A phenylalanine on one of the target's helices sits amid this binding site, with a leucine and a methionine nearby and acidic residues to one side. The target is a bacterial protein containing a type IV Mrr restriction endonuclease domain, and the binder is a helical miniprotein of 75 residues.

Target sequence: MTTLATPQKETDQKFKDTDQQIKEMSQATDIKIKEVSVRISKLGGCLADFIKYELRPAAVRLFRERGIDVHEVHQNIIAKRDGESLELDLLVVNDTDTVAVECKSNLSIDDVNEHLERLGKLKRLLPRYADSCVYAAVAGMVIPSHVAAYAIRKGLFVIGQNGDDLSLLNDVSFNPICW

Starting binder: QRRSLFSPSFLDRIVERLLREFSDEELARMAGEVQRDLARRGAVADDDRREFFRFLRYFADYILEILAERSRRAR

Folding the sequences together gives this model.
Amino acid sequence: MTTLATPQKETDQKFKDTDQQIKEMSQATDIKIKEVSVRISKLGGCLADFIKYELRPAAVRLFRERGIDVHEVHQNIIAKRDGESLELDLLVVNDTDTVAVECKSNLSIDDVNEHLERLGKLKRLLPRYADSCVYAAVAGMVIPSHVAAYAIRKGLFVIGQNGDDLSLLNDVSFNPICW
Amino acid sequence: QRRSLFSPSFLDRIVERLLREFSDEELARMAGEVQRDLARRGAVADDDRREFFRFLRYFADYILEILAERSRRAR
């Protein structure tokens, strides 16, 4: 791949200039990737917020359909106690039961595992619920089928879009875990 | 499959909420930038994000169609 009539020094300089161009394009590409990630993250946050807002009016109906007679919805719960912390999108409650809900734009296995960890410390950080049966749900705009199956196997309700509304994706035989 | 999961009524409510926070021009710019960048890069290597990016491509197109219709009615 030798350039005809080009001296070796000039050919070497062309390769050096090309290498510099590739480095500069790679840096510009990295900046653009970061900018796209910011735009995608911002839109993703808006989608997660939308799911949370749609779920506020629907949550009572959805869990009552499964025999959990909830009647209050609390949002954006933050607790800090003894060096531990917890943030939760929704708590849907009655006098004896609570359903802890996390909402994501794209639900992942990691999101489910994070929610399970959150449930493991919920009663310590929110002792007013120590005597409650704590159920849990994950909600998402996009829920890959293997993630839904994983969450169901872990005893979680799964909430997704179905037609015009949010619905529980668990079948009728599902039995939620009480934490 | 995915097509049965994206009701136009549901998507319209999302766009209505977005229009409370963004002007038509801002939302069009955001949707267009997402659309172009996702198309240029193709599918994401991460399987867990593939369905999400397919949704974002579809939704960005949906947003731009709504904004074009709004622009036609305003004139």
């Amino acid at each position: 791949m030798t350039t005809l009539a080009t001296p070796q020094k000039e050919t070497d300089q062309k390769f050096k200039d090309t290498d510099q161009q590739i480095k500069e394009m790679s840096q510009a590409t990295d900046i653009k990737i970061k900018e796209v990630s910011v735009r995608i993250s911002k839109l993703g946050g808006c989608l997660a917020d939308f799911i949370k807002y749609e779920l506020r009016p629907a949550a009572v109906r959805l869990f009552r359909e499964r025999g959990i007679d909830v009647h209050e919805v609390h949002q954006n719960i933050i607790a800090k106690r003894d060096g531990e912390s917890l943030e939760l999108d929704l708590l849907v409650v009655n006098d004896t039961d609570t359903v802890a809900v996390e909402c994501k734009s794209n639900l992942s296995i990691d999101d489910v595992n994070e929610h399970l960890e959150r449930l493991g410390k919920l009663k310590r950080l929110l002792p007013r619920y120590a005597d409650s049966c704590v159920y849990a749900a994950v909600a998402g705009m996009v829920i890959p089928s293997h993630v839904a199956a994983y969450a169901i196997r872990k005893g979680l309700f799964v909430i997704g879009q179905n037609g015009d509304d949010l619905s529980l994706l668990n079948d009728v035989s599902f039995n939620p875990i009480c934490w | 499959q995915r097509r049965s999961l994206f009701s136009p009524s549901f998507l319209d409510r999302i766009v209505e909420r977005l229009l409370r926070e963004f002007s038509d021009e801002e939302l069009a710019r955001m949707a267009g930038e997402v659309q172009r960048d996702l198309a240029r890069r193709g599918a994401v290597a991460d399987d867990d994000r593939r369905e999400f990016f397919r949704f974002l491509r579809y939704f960005a197109d949906y947003i731009l169609e709504i904004l074009a219709e709004r622009s036609r009615r305003a004139r």

The binder's first helix lies against that phenylalanine, target Phe50. Its second passes target Val36 and Arg39, and its third reaches target Leu47, Met141 and Val142. Each mutant carries substitutions in the binder and is compared with the baseline, the best design so far. All structures and binding effects here come from computation rather than measurement.

The first mutant combines Asp37Glu, in the second helix against target Val36, with Phe59Lys, in the third against target Leu47. Of the two designs, the baseline is predicted to be the better binder by far. The mutant finds no reliable docking position. Placing a charge against leucine is a plausible cause, but the two substitutions cannot be separated here.

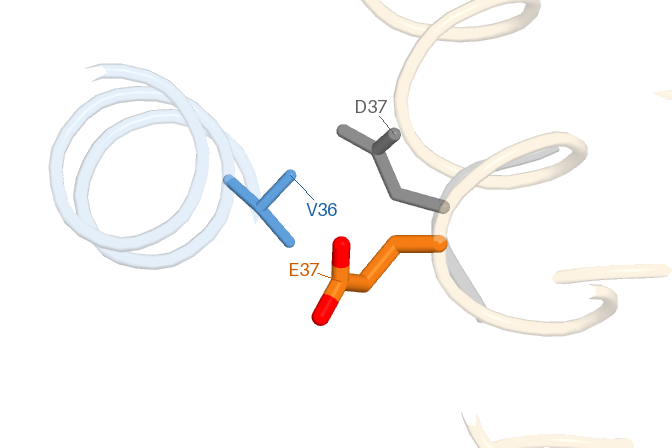
Asp37Glu beside target Val36, with the old side chain gray, the new one orange and the target's residues blue. In every panel, a dashed line is a polar contact in that particular model; a bond that most other predictions lack is treated as absent in the text.

Ile14Phe enlarges a first-helix residue that rests on target Leu47, Phe50 and Met141. Predicted affinity is compromised. The ring touches target Cys46, Leu47 and Phe50 but leaves Met141, and the binder shifts, costing its Arg13 the bonds to target Asp164 and Asp165. The ring is probably too bulky for this space.

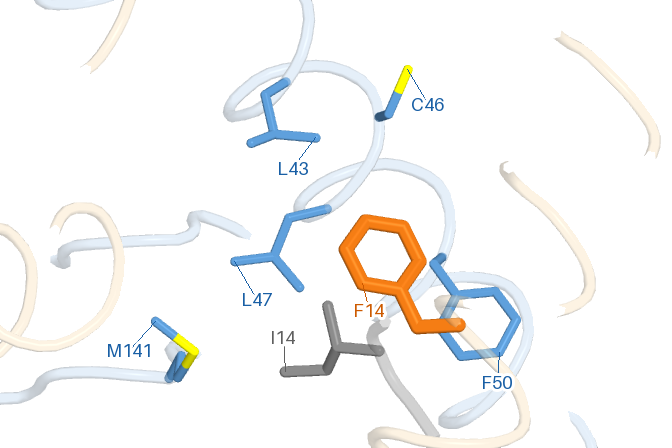
Ile14Phe with target Cys46, Leu47, Phe50 and Met141.

Ser7Asn alters a residue in the binder's opening loop that hydrogen-bonds to target Asp164. The modeled complex suggests essentially no change in binding. Asparagine lies against target Gly163 and Asp164 without that bond, while binder Ser4 and Leu5 pick up contacts that may compensate. The baseline keeps serine.

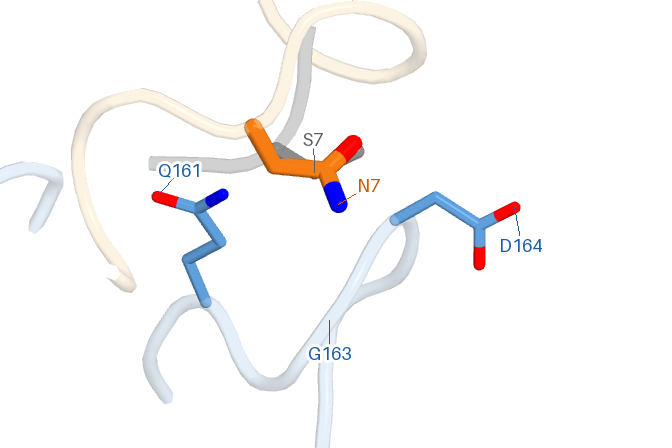
Ser7Asn with target Gln161, Gly163 and Asp164.

Ser4Gln falls earlier in the same loop, where the serine has no lasting contact with the target. For binding, the computed result is a gain over the baseline. Glutamine makes no lasting contact either, so the contacts leave this improvement unexplained. Ser4Gln joins the baseline.

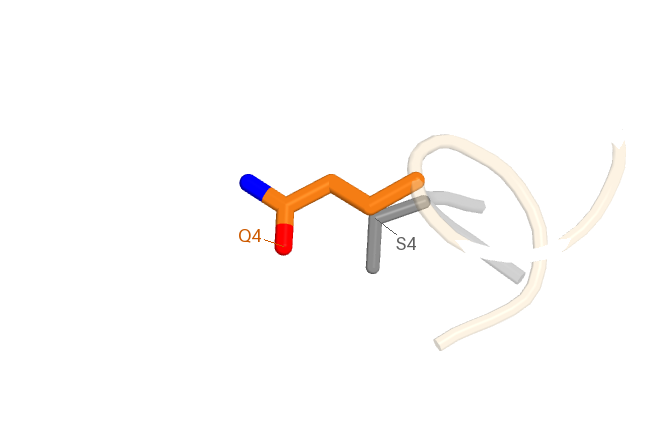
Ser4Gln, with no target residue near enough to draw.

The next mutant pairs Phe10Asn with Arg17Gln, both in the first helix. Binder Phe10 nestles among target Phe50, Met141, Gln161, Asp164 and Leu166, while binder Arg17 lies on target Phe50 and Tyr53. All told, this mutant is expected to bind much more weakly. No convincing complex emerges. Both replacements are smaller and polar, so lost nonpolar packing is likely, though neither can be blamed individually.

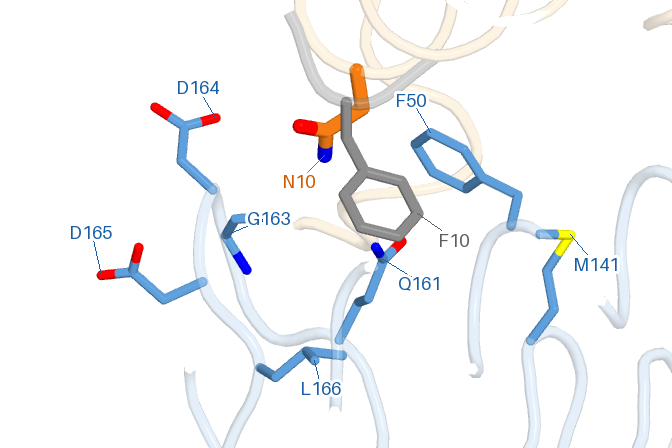
Phe10Asn with target Phe50, Met141, Gln161, Asp164 and Leu166.

Arg17Asn shortens that same neighbor of target Phe50 and Tyr53, and comes with Glu51Val, at a third-helix residue touching target Val142. Between baseline and mutant, the prediction favors the baseline. Asparagine reaches Phe50 but not Tyr53, valine still meets Val142, and binder Asp48 loses a backbone hydrogen bond to target Asn106. Reduced cover of the tyrosine may matter, but either substitution could be responsible.

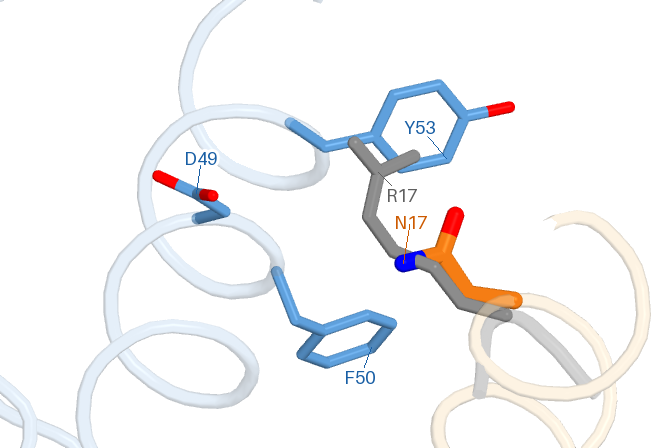
Arg17Asn with target Asp49, Phe50 and Tyr53.

Phe10Pro by itself replaces the ring lodged among target Phe50, Met141 and Leu166. Predicted affinity is severely compromised, and the model cannot place the binder with confidence. Proline offers far less surface and may also distort the helix. Together with the asparagine mutant, this suggests that the ring is an anchor.

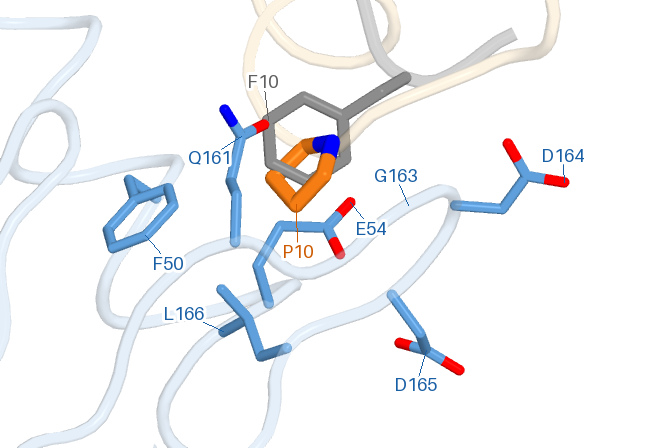
Phe10Pro with target Phe50, Gln161, Asp164 and Leu166.

Leu56Ala trims a third-helix side chain that leans on target Leu43. The modeled complex suggests that this loosens binding. Alanine only grazes Leu43, and although binder Phe53 gains a contact with target Ile33, that apparently does not make up for the missing leucine-to-leucine packing.

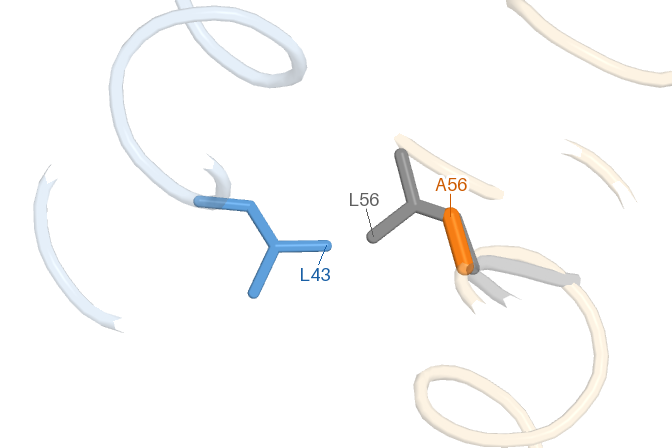
Leu56Ala beside target Leu43, with the old binder laid onto the new pose.

Arg17Phe puts a ring where the arginine lies across target Phe50 and Tyr53. Here the predicted result is a gain in binding over the baseline. Phenylalanine keeps both contacts and adds target Asp49. Binder Arg20 now touches and hydrogen-bonds to Tyr53, while binder Ile14 loses touch with target Leu47. A broad, flat side chain probably suits the two aromatic neighbors, which also fits the poorer showing of the mutants with short polar residues here. Arg17Phe is carried forward.

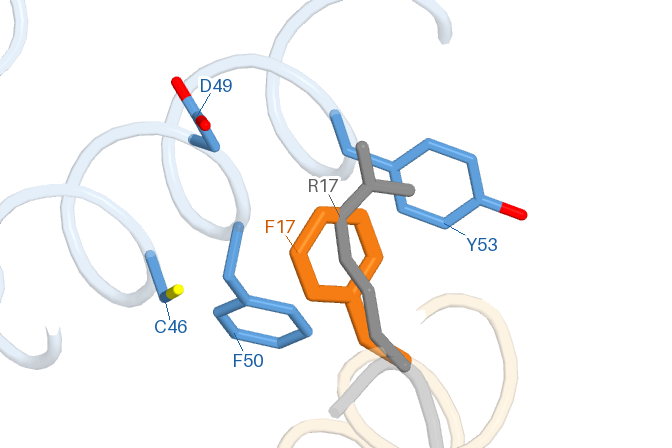
Arg17Phe with target Asp49, Phe50 and Tyr53.

Phe55Tyr adds a hydroxyl to a third-helix ring that contacts target Leu47, Met141 and Val142. Overall, the mutant is predicted to bind far more weakly. The binder moves, and tyrosine retains only Val142. This nonpolar hollow likely has neither room nor a hydrogen-bond partner for the hydroxyl, so one extra oxygen can be costly.

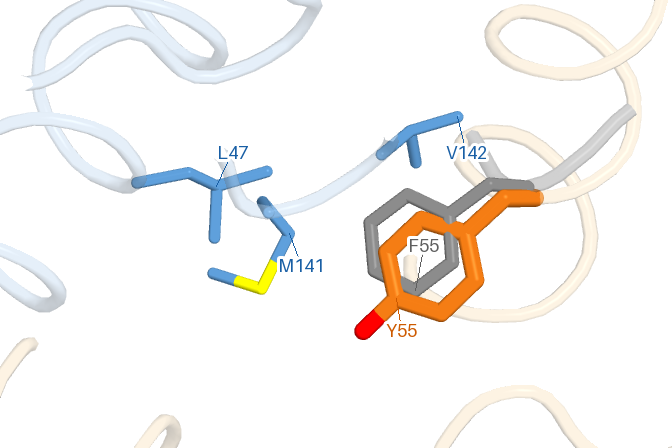
Phe55Tyr with target Leu47, Met141 and Val142.

Arg13Lys changes a first-helix residue that lies on target Phe50, forms salt bridges with Glu54 and Asp165, and hydrogen-bonds to the backbone of Asp164. Neither mutant nor baseline is clearly the better binder in the prediction. Lysine preserves all these interactions, though the binder shifts and its Glu33 loses a salt bridge to target Arg39. Either long, positive side chain seems to serve, and arginine stays.

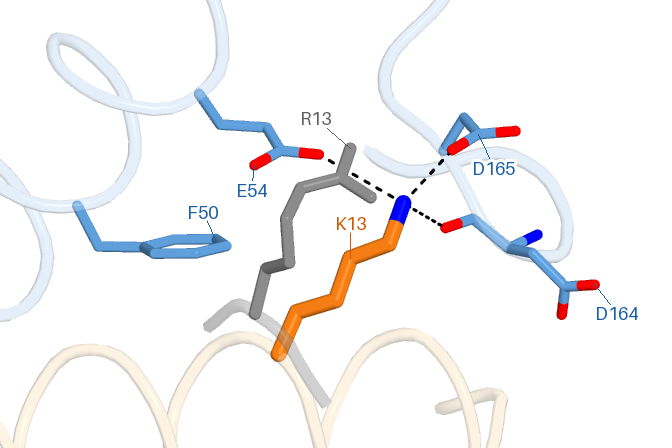
Arg13Lys with target Phe50, Glu54, Asp164 and Asp165.

Met30Leu and Leu56Trp arrive together. Binder Met30, in the second helix, only brushes target Leu43, while binder Leu56 rests against it. Computed affinity is reduced. The new leucine meets Leu43, and tryptophan spreads over target Ile40, Leu43, Gly44 and Leu47 and hydrogen-bonds to Asn106. However, the binder is displaced, and its Phe6, Ser7 and Arg20 lose interactions. The large ring may force this movement, though it is not tested alone. More local contact need not make a better interface.

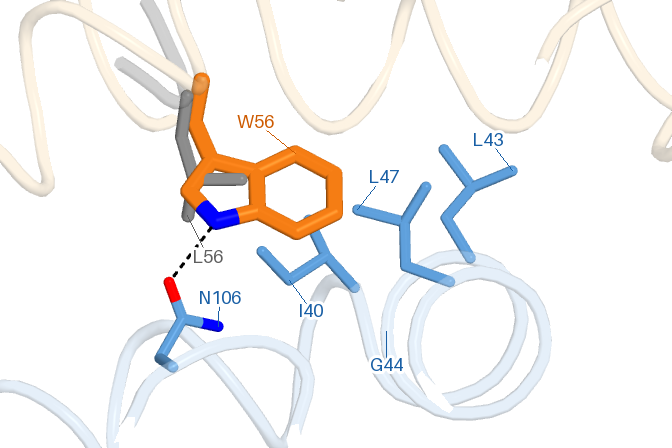
Leu56Trp with target Ile40, Leu43, Gly44, Leu47 and Asn106.

Asp37Ser removes a charge that, in the current baseline, touches target Val36 and pairs with target Arg39. The model suggests that binding stays about the same. Serine keeps the Val36 contact without the salt bridge, which may be worth little if water competes for it at the interface's edge. The substitution is not kept.

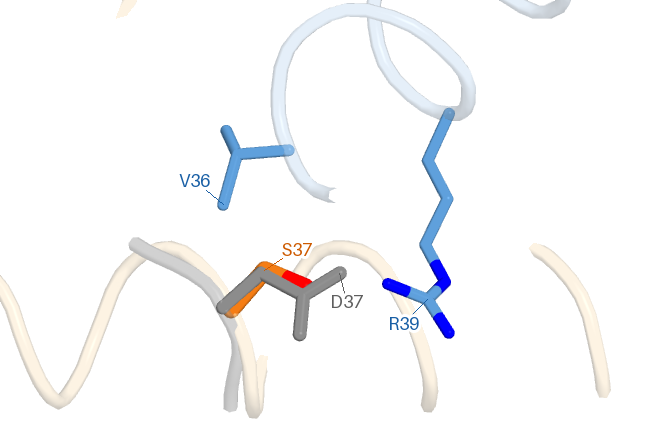
Asp37Ser with target Val36 and Arg39.

Phe6Ile and Phe55Leu replace two rings with aliphatic side chains. Binder Phe6, in the opening loop, contacts target Met141 and Gln161, and binder Phe55 contacts target Leu47, Met141 and Val142. The computed result is a loss of binding relative to the baseline. Isoleucine scarcely reaches Gln161, leucine only skims Met141 and Val142, and binder Phe10 leaves target Leu166 as the pose changes. Both replacements probably underfill their spaces, though their separate costs are unknown.

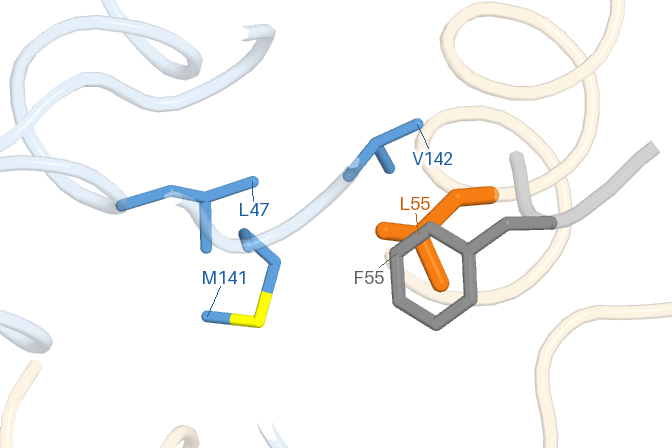
Phe55Leu with target Leu47, Met141 and Val142.

Phe52Gln replaces a third-helix ring set against target Leu47, Ser105, Asn106 and Val142. On balance, this mutant is expected to bind far more weakly. Glutamine makes only glancing contact with target Ile40 and Asn106. The binder shifts, and even its distant Phe10 loses target Met141 and Leu166. A flexible amide apparently cannot seat this helix as a ring does.

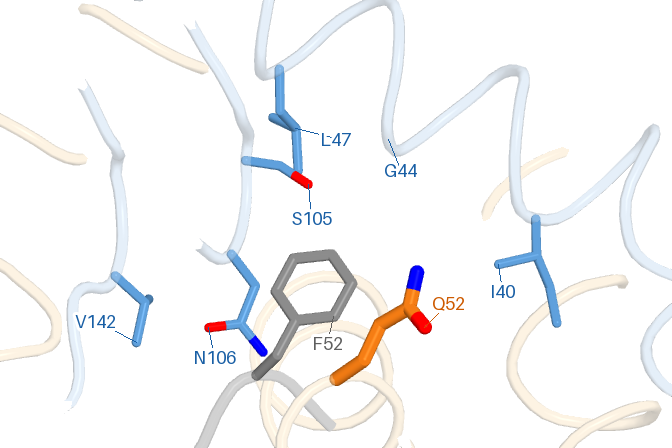
Phe52Gln with target Ile40, Leu47, Ser105, Asn106 and Val142.

Another mutant combines Ile14Ala with Phe52Tyr. Binder Ile14 now touches target Phe50 and Met141, and binder Phe52 has the same four neighbors as before. Of the two designs, the mutant is the better predicted binder. Alanine keeps only Phe50. Tyrosine gives up target Leu47 but still lies on Ser105, Asn106 and Val142, adding a hydrogen bond to Ser105. Binder Ser7, Ser9 and Arg13 gain contacts too. Unlike at position 55, a hydroxyl here has a polar neighbor, and alanine may let the first helix settle, but neither substitution can be credited alone. Both are kept.

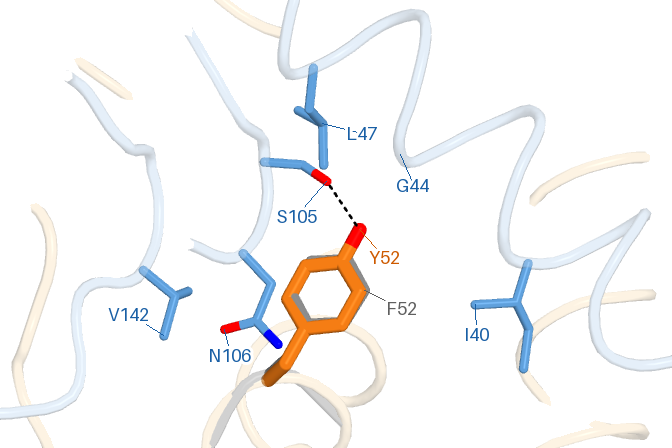
Phe52Tyr with target Leu47, Ser105, Asn106 and Val142.

The best design overall therefore carries Ser4Gln, Ile14Ala, Arg17Phe and Phe52Tyr. Its interface is modeled with confidence, and it is predicted to bind far better than the starting design.

Final binder: QRRQLFSPSFLDRAVEFLLREFSDEELARMAGEVQRDLARRGAVADDDRREYFRFLRYFADYILEILAERSRRAR

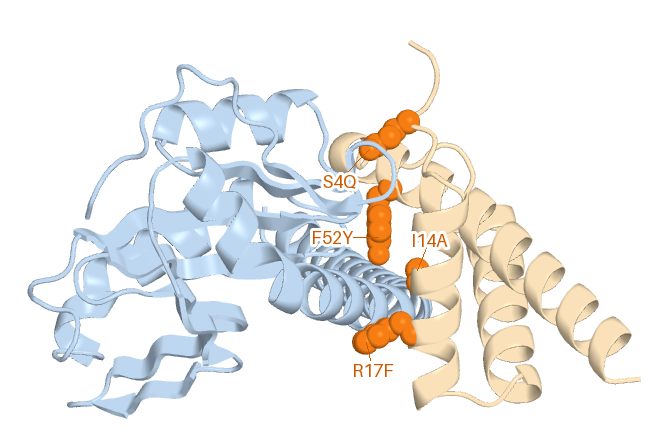
The whole final complex, with the target pale blue, the binder pale orange and the side chains that differ from the start as orange spheres.

For this target, the predictions favor an interface carried by aromatic rings. They favor phenylalanine at binder position 10 against target Phe50, Met141 and Leu166, at 17 across target Phe50 and Tyr53, and at 55 against target Met141 and Val142. Position 52 also wants a ring, and accepts tyrosine beside target Ser105, at least alongside alanine at 14. Leucine suits position 56 against target Leu43, and arginine or lysine at 13 complements target Glu54 and Asp165. The phenylalanines at 6 and 59 seem worth keeping, although each was changed only as part of a pair. Binder positions 7 and 37 tolerate some polar exchange.

The predictions argue against a bulky ring at binder position 14, a hydroxyl at 55, proline at 10, glutamine at 52 and alanine at 56. Less firmly, they discourage short polar residues at 10 and 17, a charge at 59 and tryptophan at 56. They favor side chains that fill the nonpolar surface without pushing the helices out of place, with polar groups only where the target offers a partner.